A tryptophan stands out on a helix of the acyl-coenzyme A thioesterase THEM4 from Actinomycetota, near a loop rich in prolines. This surface is the target of a 121-residue nanobody. Every structure and binding effect described here comes from prediction, not from measurement.

Target sequence: MLPTTPPPDAVVPERSPAAPAPGEPIPSHYTRCYGCGVDHGSGLHLALVAGEGLSLHGTFTVTDQHQGAPGLAHGGLLTTALDDALGALNWLLSAPAVTARLEVDFRRPVPVGTTLHLRTDVVGVKGRKVFTRAVGRIGAADGPVAVTAAAMFIQVPVEHFTAHGRPEDVEQAREDRAVRSSLRNLEVNP

Starting nanobody: QVQLVESGGGLVQPGGSLRLSCAASGIISSNAYMGWYRQAPGKQRELVARSYSDGSTRYADSVKGRFTISRDNDKSTVYLQMNSLKPEDTAVYYCNIRQPLLGLPILEESWGQGTQVTVSS

A model of the two together, with the target as the first chain:
């Protein structure tokens, strides 16, 4: 049995009451996150939305800065996108977790300019183990499959991150709550 | 912890307007969901409006076209402009902020104490 296959007695829990509701955008958890940091200069800027149950969907567009072979997305870059999109499922469980195993199948080349349509799901939870799946499709939510992934995450206490992270970056993450959003709906005269 | 204080509630006649404000005594993440809920007597608390970090918004069907949510980046403040008020809008309105905890994919939720809005002749 592969480490990413849920055991027969794993269950699919209800989403956390604190989770984003279906249709809501998933927030970036950290400004400097390579996957989801909206202001990250060389990051992926993943835009994910909560689906029904324990699912997410979203898109990722491959740019010139994401190349491996000329004109094609780097496989490791696609793996980063999948890891971030799969890890974002933890928003729906409201439980911090770390990637323990990630398996990626590359089915089709992904040229620069491609928009991948990602779908991720929790397929089981047993103890602290969270079993997940991802599909990335070319051009549309029903397009050809380019990549698939299976991952197992281990739920850990918040202290895992504060104890092991570089202190200045942990402090920077605390200060992210200080960064104010520049919203297009700023009201100047209500 | 972030402390939230609502203001701007009160008594208004049908068809009138009010502007609710929610001020934070702490700092709000640019990635926060910021929103307004309301609770009428004998009813459950319901979402009125929410603003997301990507600039998108969501409104309850009963308030679309009449209410506008906005936020002021410099003042850590979120607003609810309520126009064309109806008796059915009578409720306690609560500010709600949900934001990432310590750079982790966990939403930490904070509520204000509420402000009364009464729409009556």

Numbering runs sequentially along each chain, without an antibody scheme. The tryptophan is the target's Trp91, and it faces the nanobody's third binding loop, CDR3. The proline-rich loop, which includes the target's Glu24, meets CDR1, CDR2 and CDR3. All mutations are in the nanobody. Each trial is compared with the working design, initially the starting sequence, and its mutations are kept only if it does better.

## Trial 1: Positions 33, 98 and 107

The mutations are Tyr33 to Phe in CDR1, with Arg98 to Leu and Leu107 to Phe in CDR3. Tyr33 lies against the target's Pro20 and Pro27 and hydrogen-bonds to its Pro25 backbone. Arg98 bonds to the target's backbone at Ala18 and Ala19, while Leu107 touches its Pro20 and Trp91.

Together, these changes are expected to leave affinity about intact, and none is kept. The hydrogen bonds disappear, but Phe107 also reaches the target's Pro27, so added packing may offset the loss.

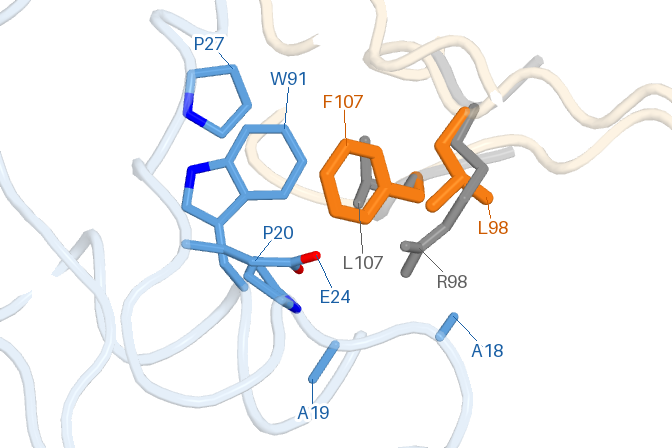
Leu107 to Phe and Arg98 to Leu, with old side chains gray, new ones orange, and target residues including Ala18, Pro20 and Trp91 blue. Here and below, any dashes link polar atoms that lie close in one sampled model; the description keeps to bonds found in a majority of the models.

## Trial 2: Positions 98 and 99

Arg98 to Leu again removes the backbone-bonding arginine, now alongside Gln99 to Glu, whose glutamine only grazes the target's Arg177.

Engineered into the working design, the pair is predicted to loosen binding greatly. No reliable arrangement of the complex emerges. Since Leu98 was tolerated before, either the added negative charge hurts or the earlier companions were compensating.

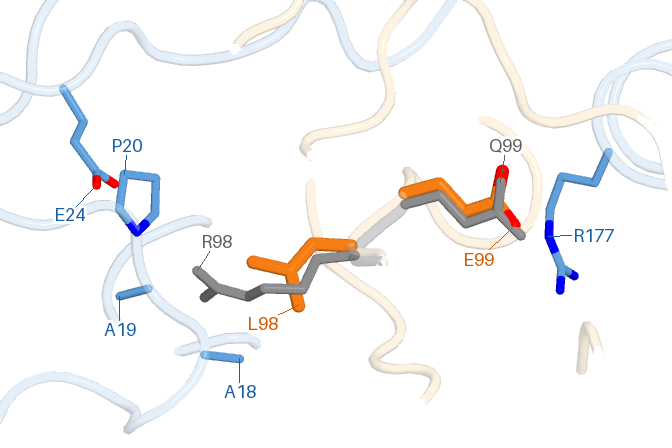
Arg98 to Leu and Gln99 to Glu, with the target's Ala18, Ala19 and Arg177.

## Trial 3: Positions 31 and 33

CDR1 receives Asn31 to Tyr and Tyr33 to Glu. Asn31 hydrogen-bonds to the backbone of the target's Ser28, and Tyr33 rests among its prolines.

This variant may well bind less tightly than the working design, by prediction. Its placement is uncertain, but a carboxylate seems a poor substitute for a ring against prolines, and Tyr31 may be too bulky.

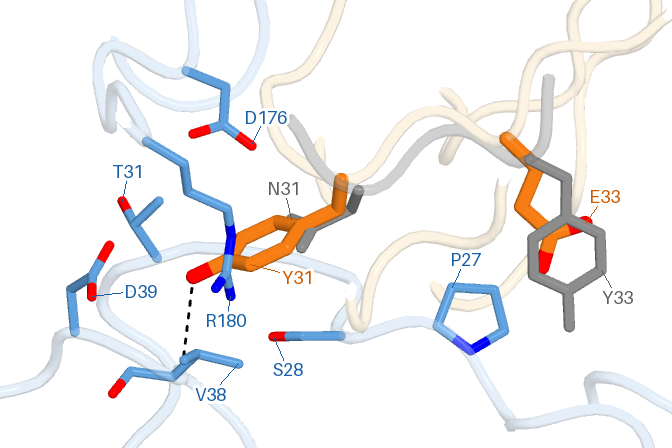
Asn31 to Tyr and Tyr33 to Glu, with the target's Pro27, Ser28 and Thr31.

## Trial 4: Positions 28, 30 and 50

Ile28 to Lys and Ser30 to Asp alter CDR1, and Arg50 to Lys alters CDR2. Ile28 skims the target around Arg177, Ser30 touches its Arg180, and Arg50 forms a salt bridge with its Glu24.

The variant's predicted affinity is roughly maintained, so the working design stands. Lys28 meets the target's Asp176, Asp30 finds no lasting partner, and Lys50 keeps the salt bridge. Either positive side chain apparently serves at 50.

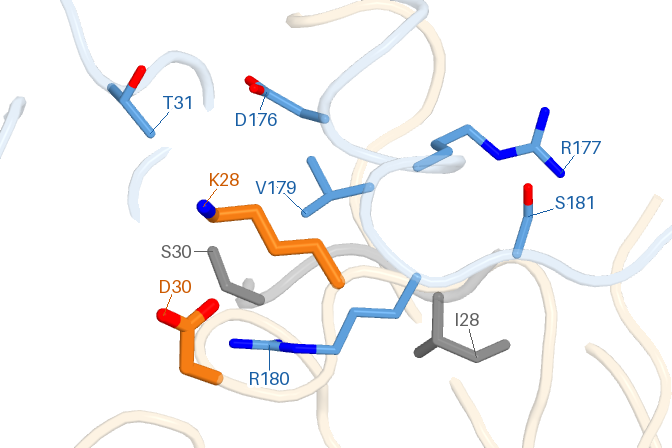
Ile28 to Lys and Ser30 to Asp, with the target's Asp176, Arg177 and Arg180.

## Trial 5: Positions 56 and 100

Ser56 to Arg changes a CDR2 residue that brushes the target's Pro25. Pro100 to His changes a CDR3 residue nestled against the target's His29 and Trp91.

What these mutations produce is weaker predicted binding. The complex cannot be modelled with confidence. Proline restricts the backbone, so losing it may unsettle CDR3, though Arg56 could also contribute.

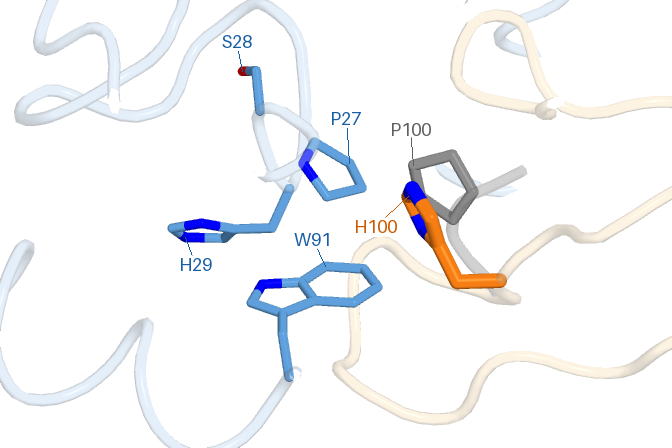
Pro100 to His, with the target's His29 and Trp91.

## Trial 6: Positions 26 and 107

Gly26 to His in CDR1 accompanies Leu107 to Phe. Gly26 has no regular partner, while Leu107 touches the target's Pro20 and Trp91.

These changes are expected to raise affinity, and both enter the working design. The nanobody settles differently, with Phe107 spanning the target's Pro20, Pro27 and Trp91. Aromatic faces pair well with proline and tryptophan rings, a plausible source of the gain. His26 makes no lasting contact, but an indirect contribution remains possible.

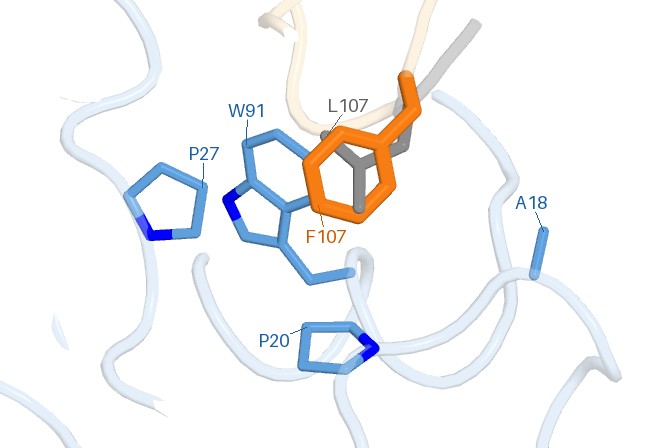
Leu107 to Phe, with the target's Pro20, Pro27 and Trp91.

## Trial 7: Positions 27, 102 and 107

The mutations are Ile27 to Val in CDR1, with Leu102 to Ile and Phe107 to Asn in CDR3. Ile27 grazes the target's Leu183, Leu102 leans on its Arg174, and Phe107 spans its prolines and tryptophan.

Built into the working design, the trio is predicted to loosen binding sharply. Val27 and Ile102 both find contacts, but Asn107 lets go of the target's prolines while bonding to its Ala18 backbone. That bond probably cannot replace the lost nonpolar surface.

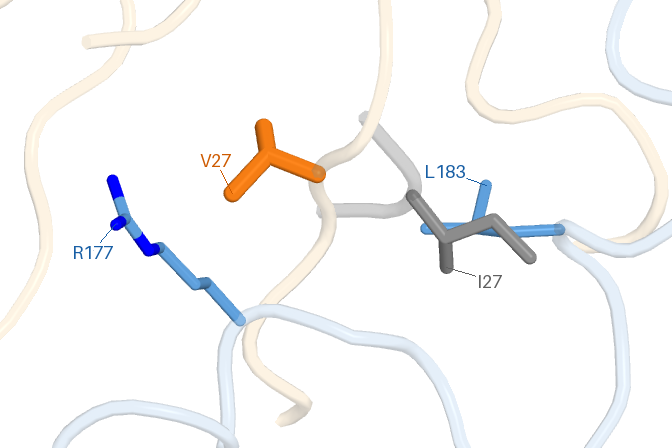
Ile27 to Val, with the target's Arg177 and Leu183 and the old binder laid onto the new pose.

## Trial 8: Positions 106 and 107

Ile106 to Trp and Phe107 to Trp enlarge neighboring CDR3 residues. Ile106 covers the target's Ser94, Ala95 and Pro96, next to the patch under Phe107.

The modelled variant may well bind far less tightly than the working design. Trp106 retains only the target's Ser94. Trp107 trades the target's Pro20 for Ala18, and the nanobody's Tyr33 loses the target's Pro27. The two large rings may crowd the site.

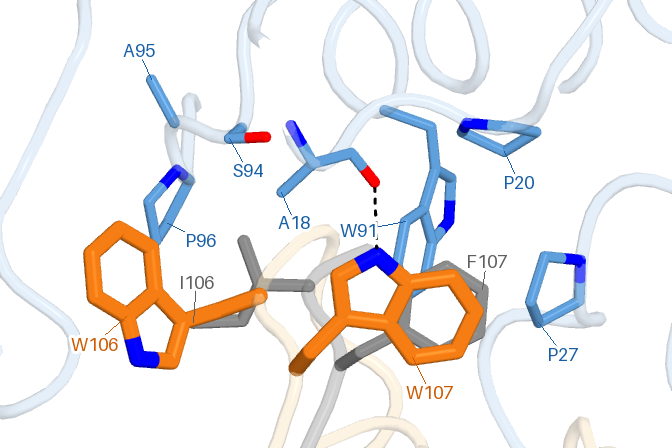
Ile106 to Trp and Phe107 to Trp, with the target's Pro20, Trp91, Ser94 and Pro96.

## Trial 9: Positions 101 and 108

Leu101 to Phe and Glu108 to Tyr replace CDR3 residues that have no consistent target contact.

Predicted affinity holds about level, and neither is kept. Phe101 reaches the target's Val158, while Tyr108 stays unengaged. Both positions seem to have room for a ring without profiting from one.

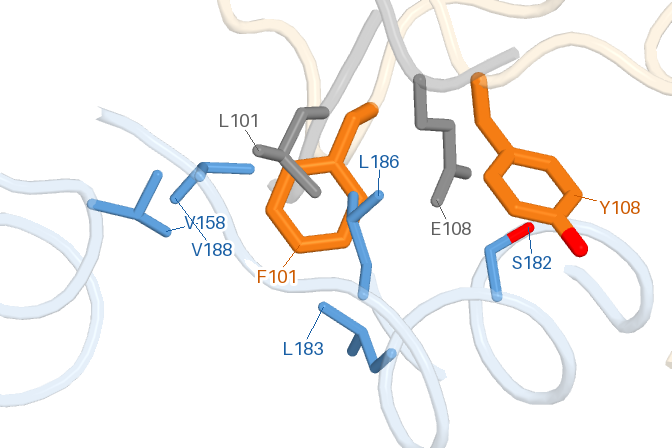
Leu101 to Phe and Glu108 to Tyr, with the target's Val158, Ser182 and Leu183.

## Trial 10: Positions 29 and 107

Ser29 to Tyr changes a CDR1 residue currently without a partner. Phe107 to Ile replaces the ring lying against the target's Pro20, Pro27 and Trp91.

The predicted result is much weaker binding. Tyr29 bonds to the target's Glu175 backbone, but Ile107 holds only its Trp91. Nonpolar character alone seems insufficient at 107, where a branched side chain misses the prolines.

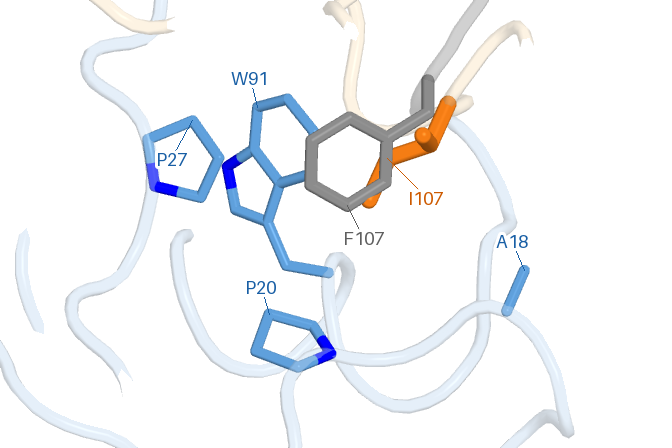
Phe107 to Ile, with the target's Pro20, Pro27 and Trp91.

## Trial 11: Positions 33, 52 and 54

Tyr33 to Thr joins Tyr52 to Val and Asp54 to Glu in CDR2. All the old residues meet the target's Pro25, and both tyrosines touch its Glu24, Tyr52 through a hydrogen bond.

These changes are expected to lower affinity greatly. No dependable binding position is found. Removing both rings probably strips away much of the surface holding the proline-rich loop.

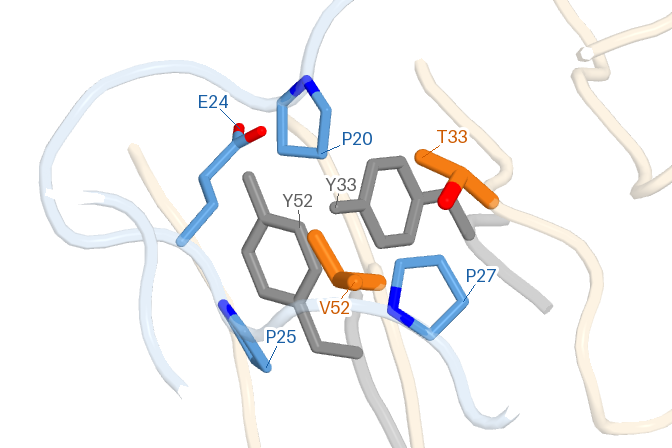
Tyr52 to Val and Tyr33 to Thr, with the target's Glu24, Pro25 and Pro27.

## Trial 12: Positions 26, 52 and 102

His26 to Gly comes with Tyr52 to Trp and Leu102 to Ala. His26 is unengaged, Tyr52 bonds to the target's Glu24, and Leu102 rests on its Arg174.

Introduced together, the mutations are predicted to loosen binding substantially. Trp52 still touches the target's Glu24 and Pro25 but lacks the hydrogen bond, and Ala102 scarcely reaches its Arg174. Either loss could matter, as could the return to glycine.

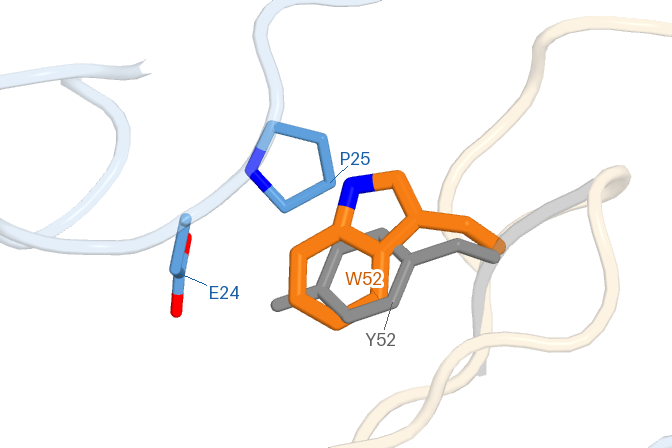
Tyr52 to Trp, with the target's Glu24 and Pro25 and the old binder laid onto the new pose.

## Trial 13: Positions 102, 103 and 107

CDR3 receives Leu102 to Tyr, Gly103 to Phe and Phe107 to Tyr. Leu102 and Phe107 sit as before, and Gly103 skims the target's His29, Tyr30 and Ala173.

By prediction, this variant may well bind far less tightly. Both tyrosines keep their predecessors' partners and Phe103 reaches the target's Phe161, although the nanobody's Tyr33 loses the target's Glu24. These contacts do not explain so large a drop.

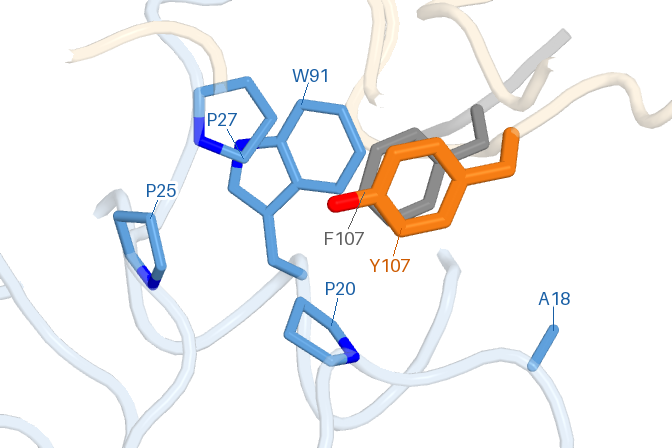
Phe107 to Tyr, with the target's Pro20, Pro27 and Trp91.

## Trial 14: Positions 52, 58 and 100

The mutations are Tyr52 to Val, Arg58 to Leu and Pro100 to Leu. In CDR2, Tyr52 hydrogen-bonds and Arg58 forms a salt bridge to the target's Glu24. Pro100 adjoins its His29 and Trp91.

Predicted affinity decreases steeply, with no trustworthy model of the complex. Valine and leucine cannot satisfy a carboxylate, and losing the proline may compound the damage.

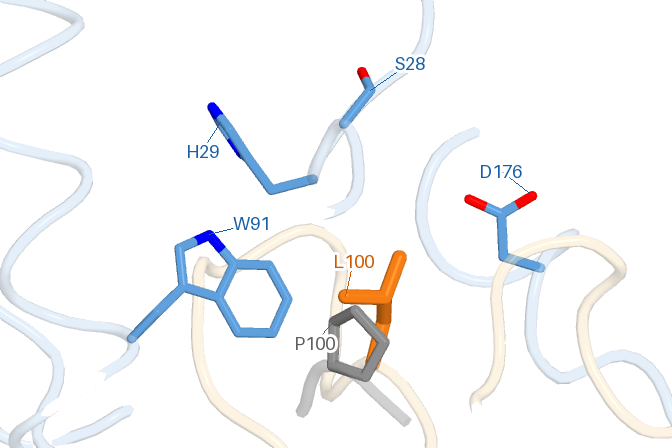
Pro100 to Leu, with the target's His29 and Trp91.

## Trial 15: Positions 29, 103 and 106

Ser29 to Val, Gly103 to Asp and Ile106 to Val are made together. Ser29 is unengaged, Gly103 only brushes the target, and Ile106 covers its Ser94, Ala95 and Pro96.

What they produce is tighter predicted binding, and all three join the working design. In a slightly different set of contacts, Val29 meets the target's Arg177, Asp103 grazes its His29 and Thr31, and Val106 retains its Pro96. Valine may suit the arginine's nonpolar stem, but no single mutation can be credited.

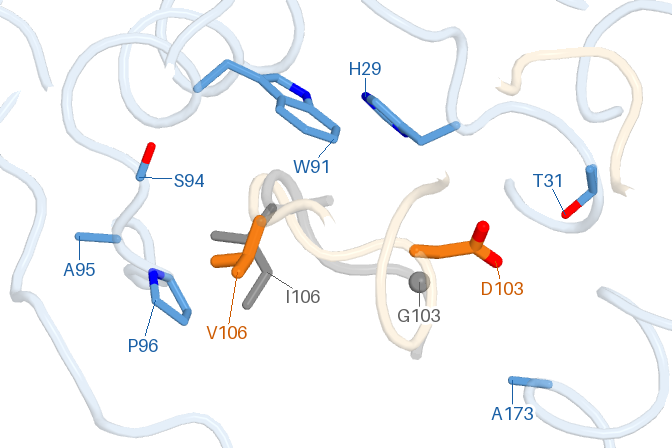
Ile106 to Val and Gly103 to Asp, with the target's His29, Thr31 and Pro96.

## Trial 16: Positions 31 and 102

Asn31 to His pairs with Leu102 to Glu. Asn31 touches the target's Pro27 and bonds to its Ser28 backbone, while Leu102 leans on its Arg174.

The pair is expected to lower affinity greatly. His31 gains contacts around the target's Ser28, and Glu102 forms a salt bridge with its Arg174. However, the nanobody moves, and Ile27, Val29 and Pro105 lose packing partners. The new polar bonds may not repay that loss.

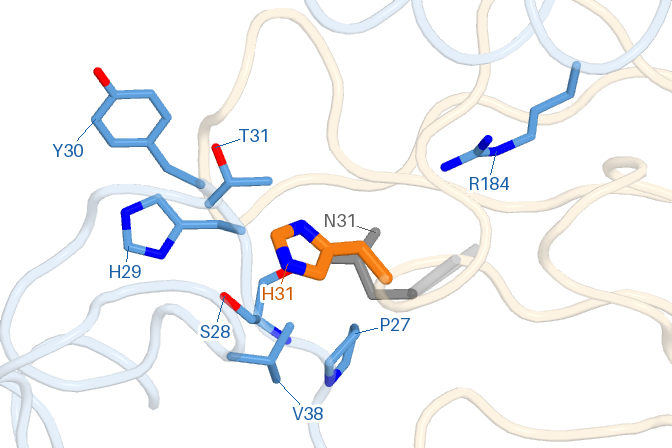
Asn31 to His, with the target's Ser28, Tyr30 and Thr31.

## Trial 17: Positions 52, 56 and 98

The mutations are Tyr52 to Ser, Ser56 to Met and Arg98 to Gly. Tyr52 holds the target's Glu24 and Pro25, Ser56 skims that proline, and Arg98 bonds to the target's Ala18 backbone.

Placed in the working design, they are predicted to loosen binding severely, leaving its geometry unresolved. Serine is probably too short to do the tyrosine's job, and glycine may make CDR3 too flexible.

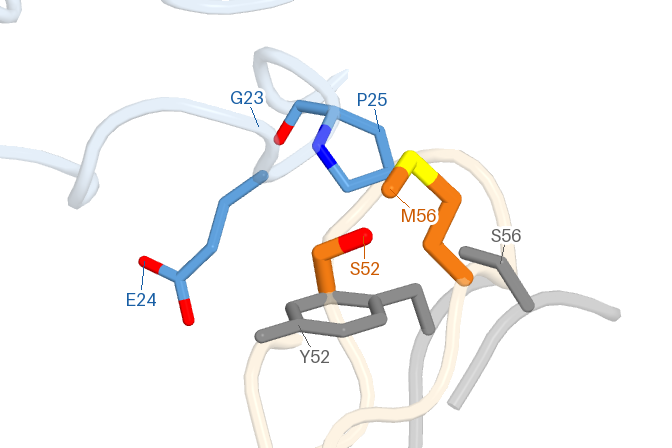
Tyr52 to Ser and Ser56 to Met, laid onto the earlier design's pose, with the target's Glu24 and Pro25.

## Trial 18: Positions 31 and 101

Asn31 to Ile accompanies Leu101 to Ile. Asn31 bonds to the target's Ser28 backbone, and Leu101 now touches its Val158.

The modelled variant may well bind much less tightly. Ile31 touches the target's Ser28 without the hydrogen bond, Ile101 leaves its Val158, and the nanobody repositions. Side chains that branch near the backbone may fit these spots poorly.

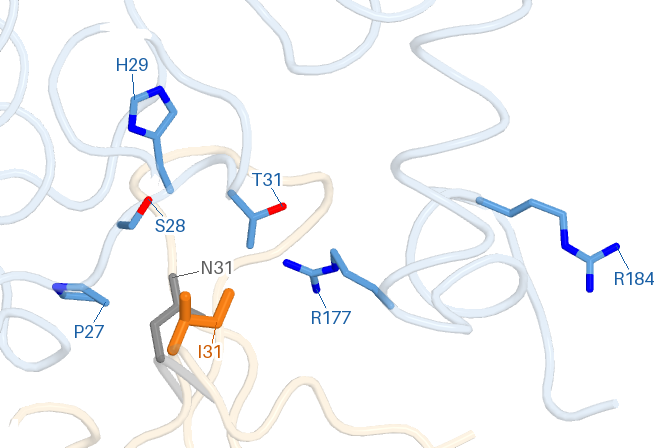
Asn31 to Ile, with the target's Pro27 and Ser28.

## What the predictions favor

The best design comes from trial 15 and carries Gly26 to His, Ser29 to Val, Gly103 to Asp, Ile106 to Val and Leu107 to Phe. It is predicted to bind far better than the start, with a confidently modelled interface.

Final nanobody: QVQLVESGGGLVQPGGSLRLSCAASHIIVSNAYMGWYRQAPGKQRELVARSYSDGSTRYADSVKGRFTISRDNDKSTVYLQMNSLKPEDTAVYYCNIRQPLLDLPVFEESWGQGTQVTVSS

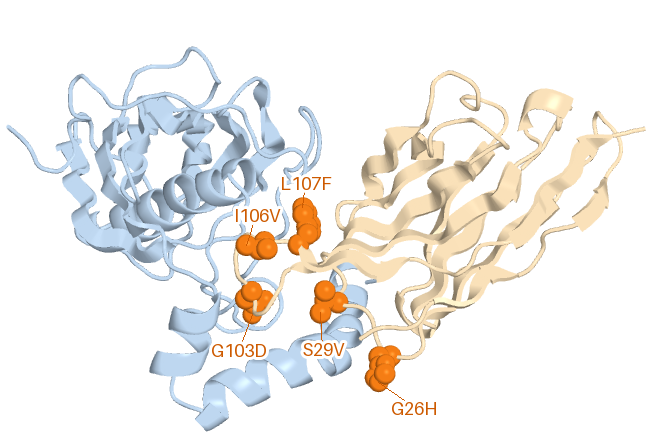
The final complex, with the target pale blue, the binder pale orange and side chains that differ from the start as orange spheres.

The predictions favor rings against the target's Pro20, Pro27 and Trp91: phenylalanine at binder position 107, supported by an aromatic residue at 33 and proline at 100. Around the target's Glu24, they favor tyrosine at 52 and positive side chains at 50 and 58. Asparagine at 31 supplies a compact hydrogen-bond partner for the target's Ser28 backbone.

Elsewhere, modest nonpolar side chains in the binder suit the target's surface: Val29 against Arg177, Leu102 against Arg174, Leu104 against Val158 and Phe161, and Val106 against Pro96.

Because the mutations come in groups, these preferences remain inferences. The predictions argue against replacing Tyr52 or Asn31, removing the ring at 107, loading CDR3's contact positions with several bulky aromatics, or trading established packing for a new polar bond.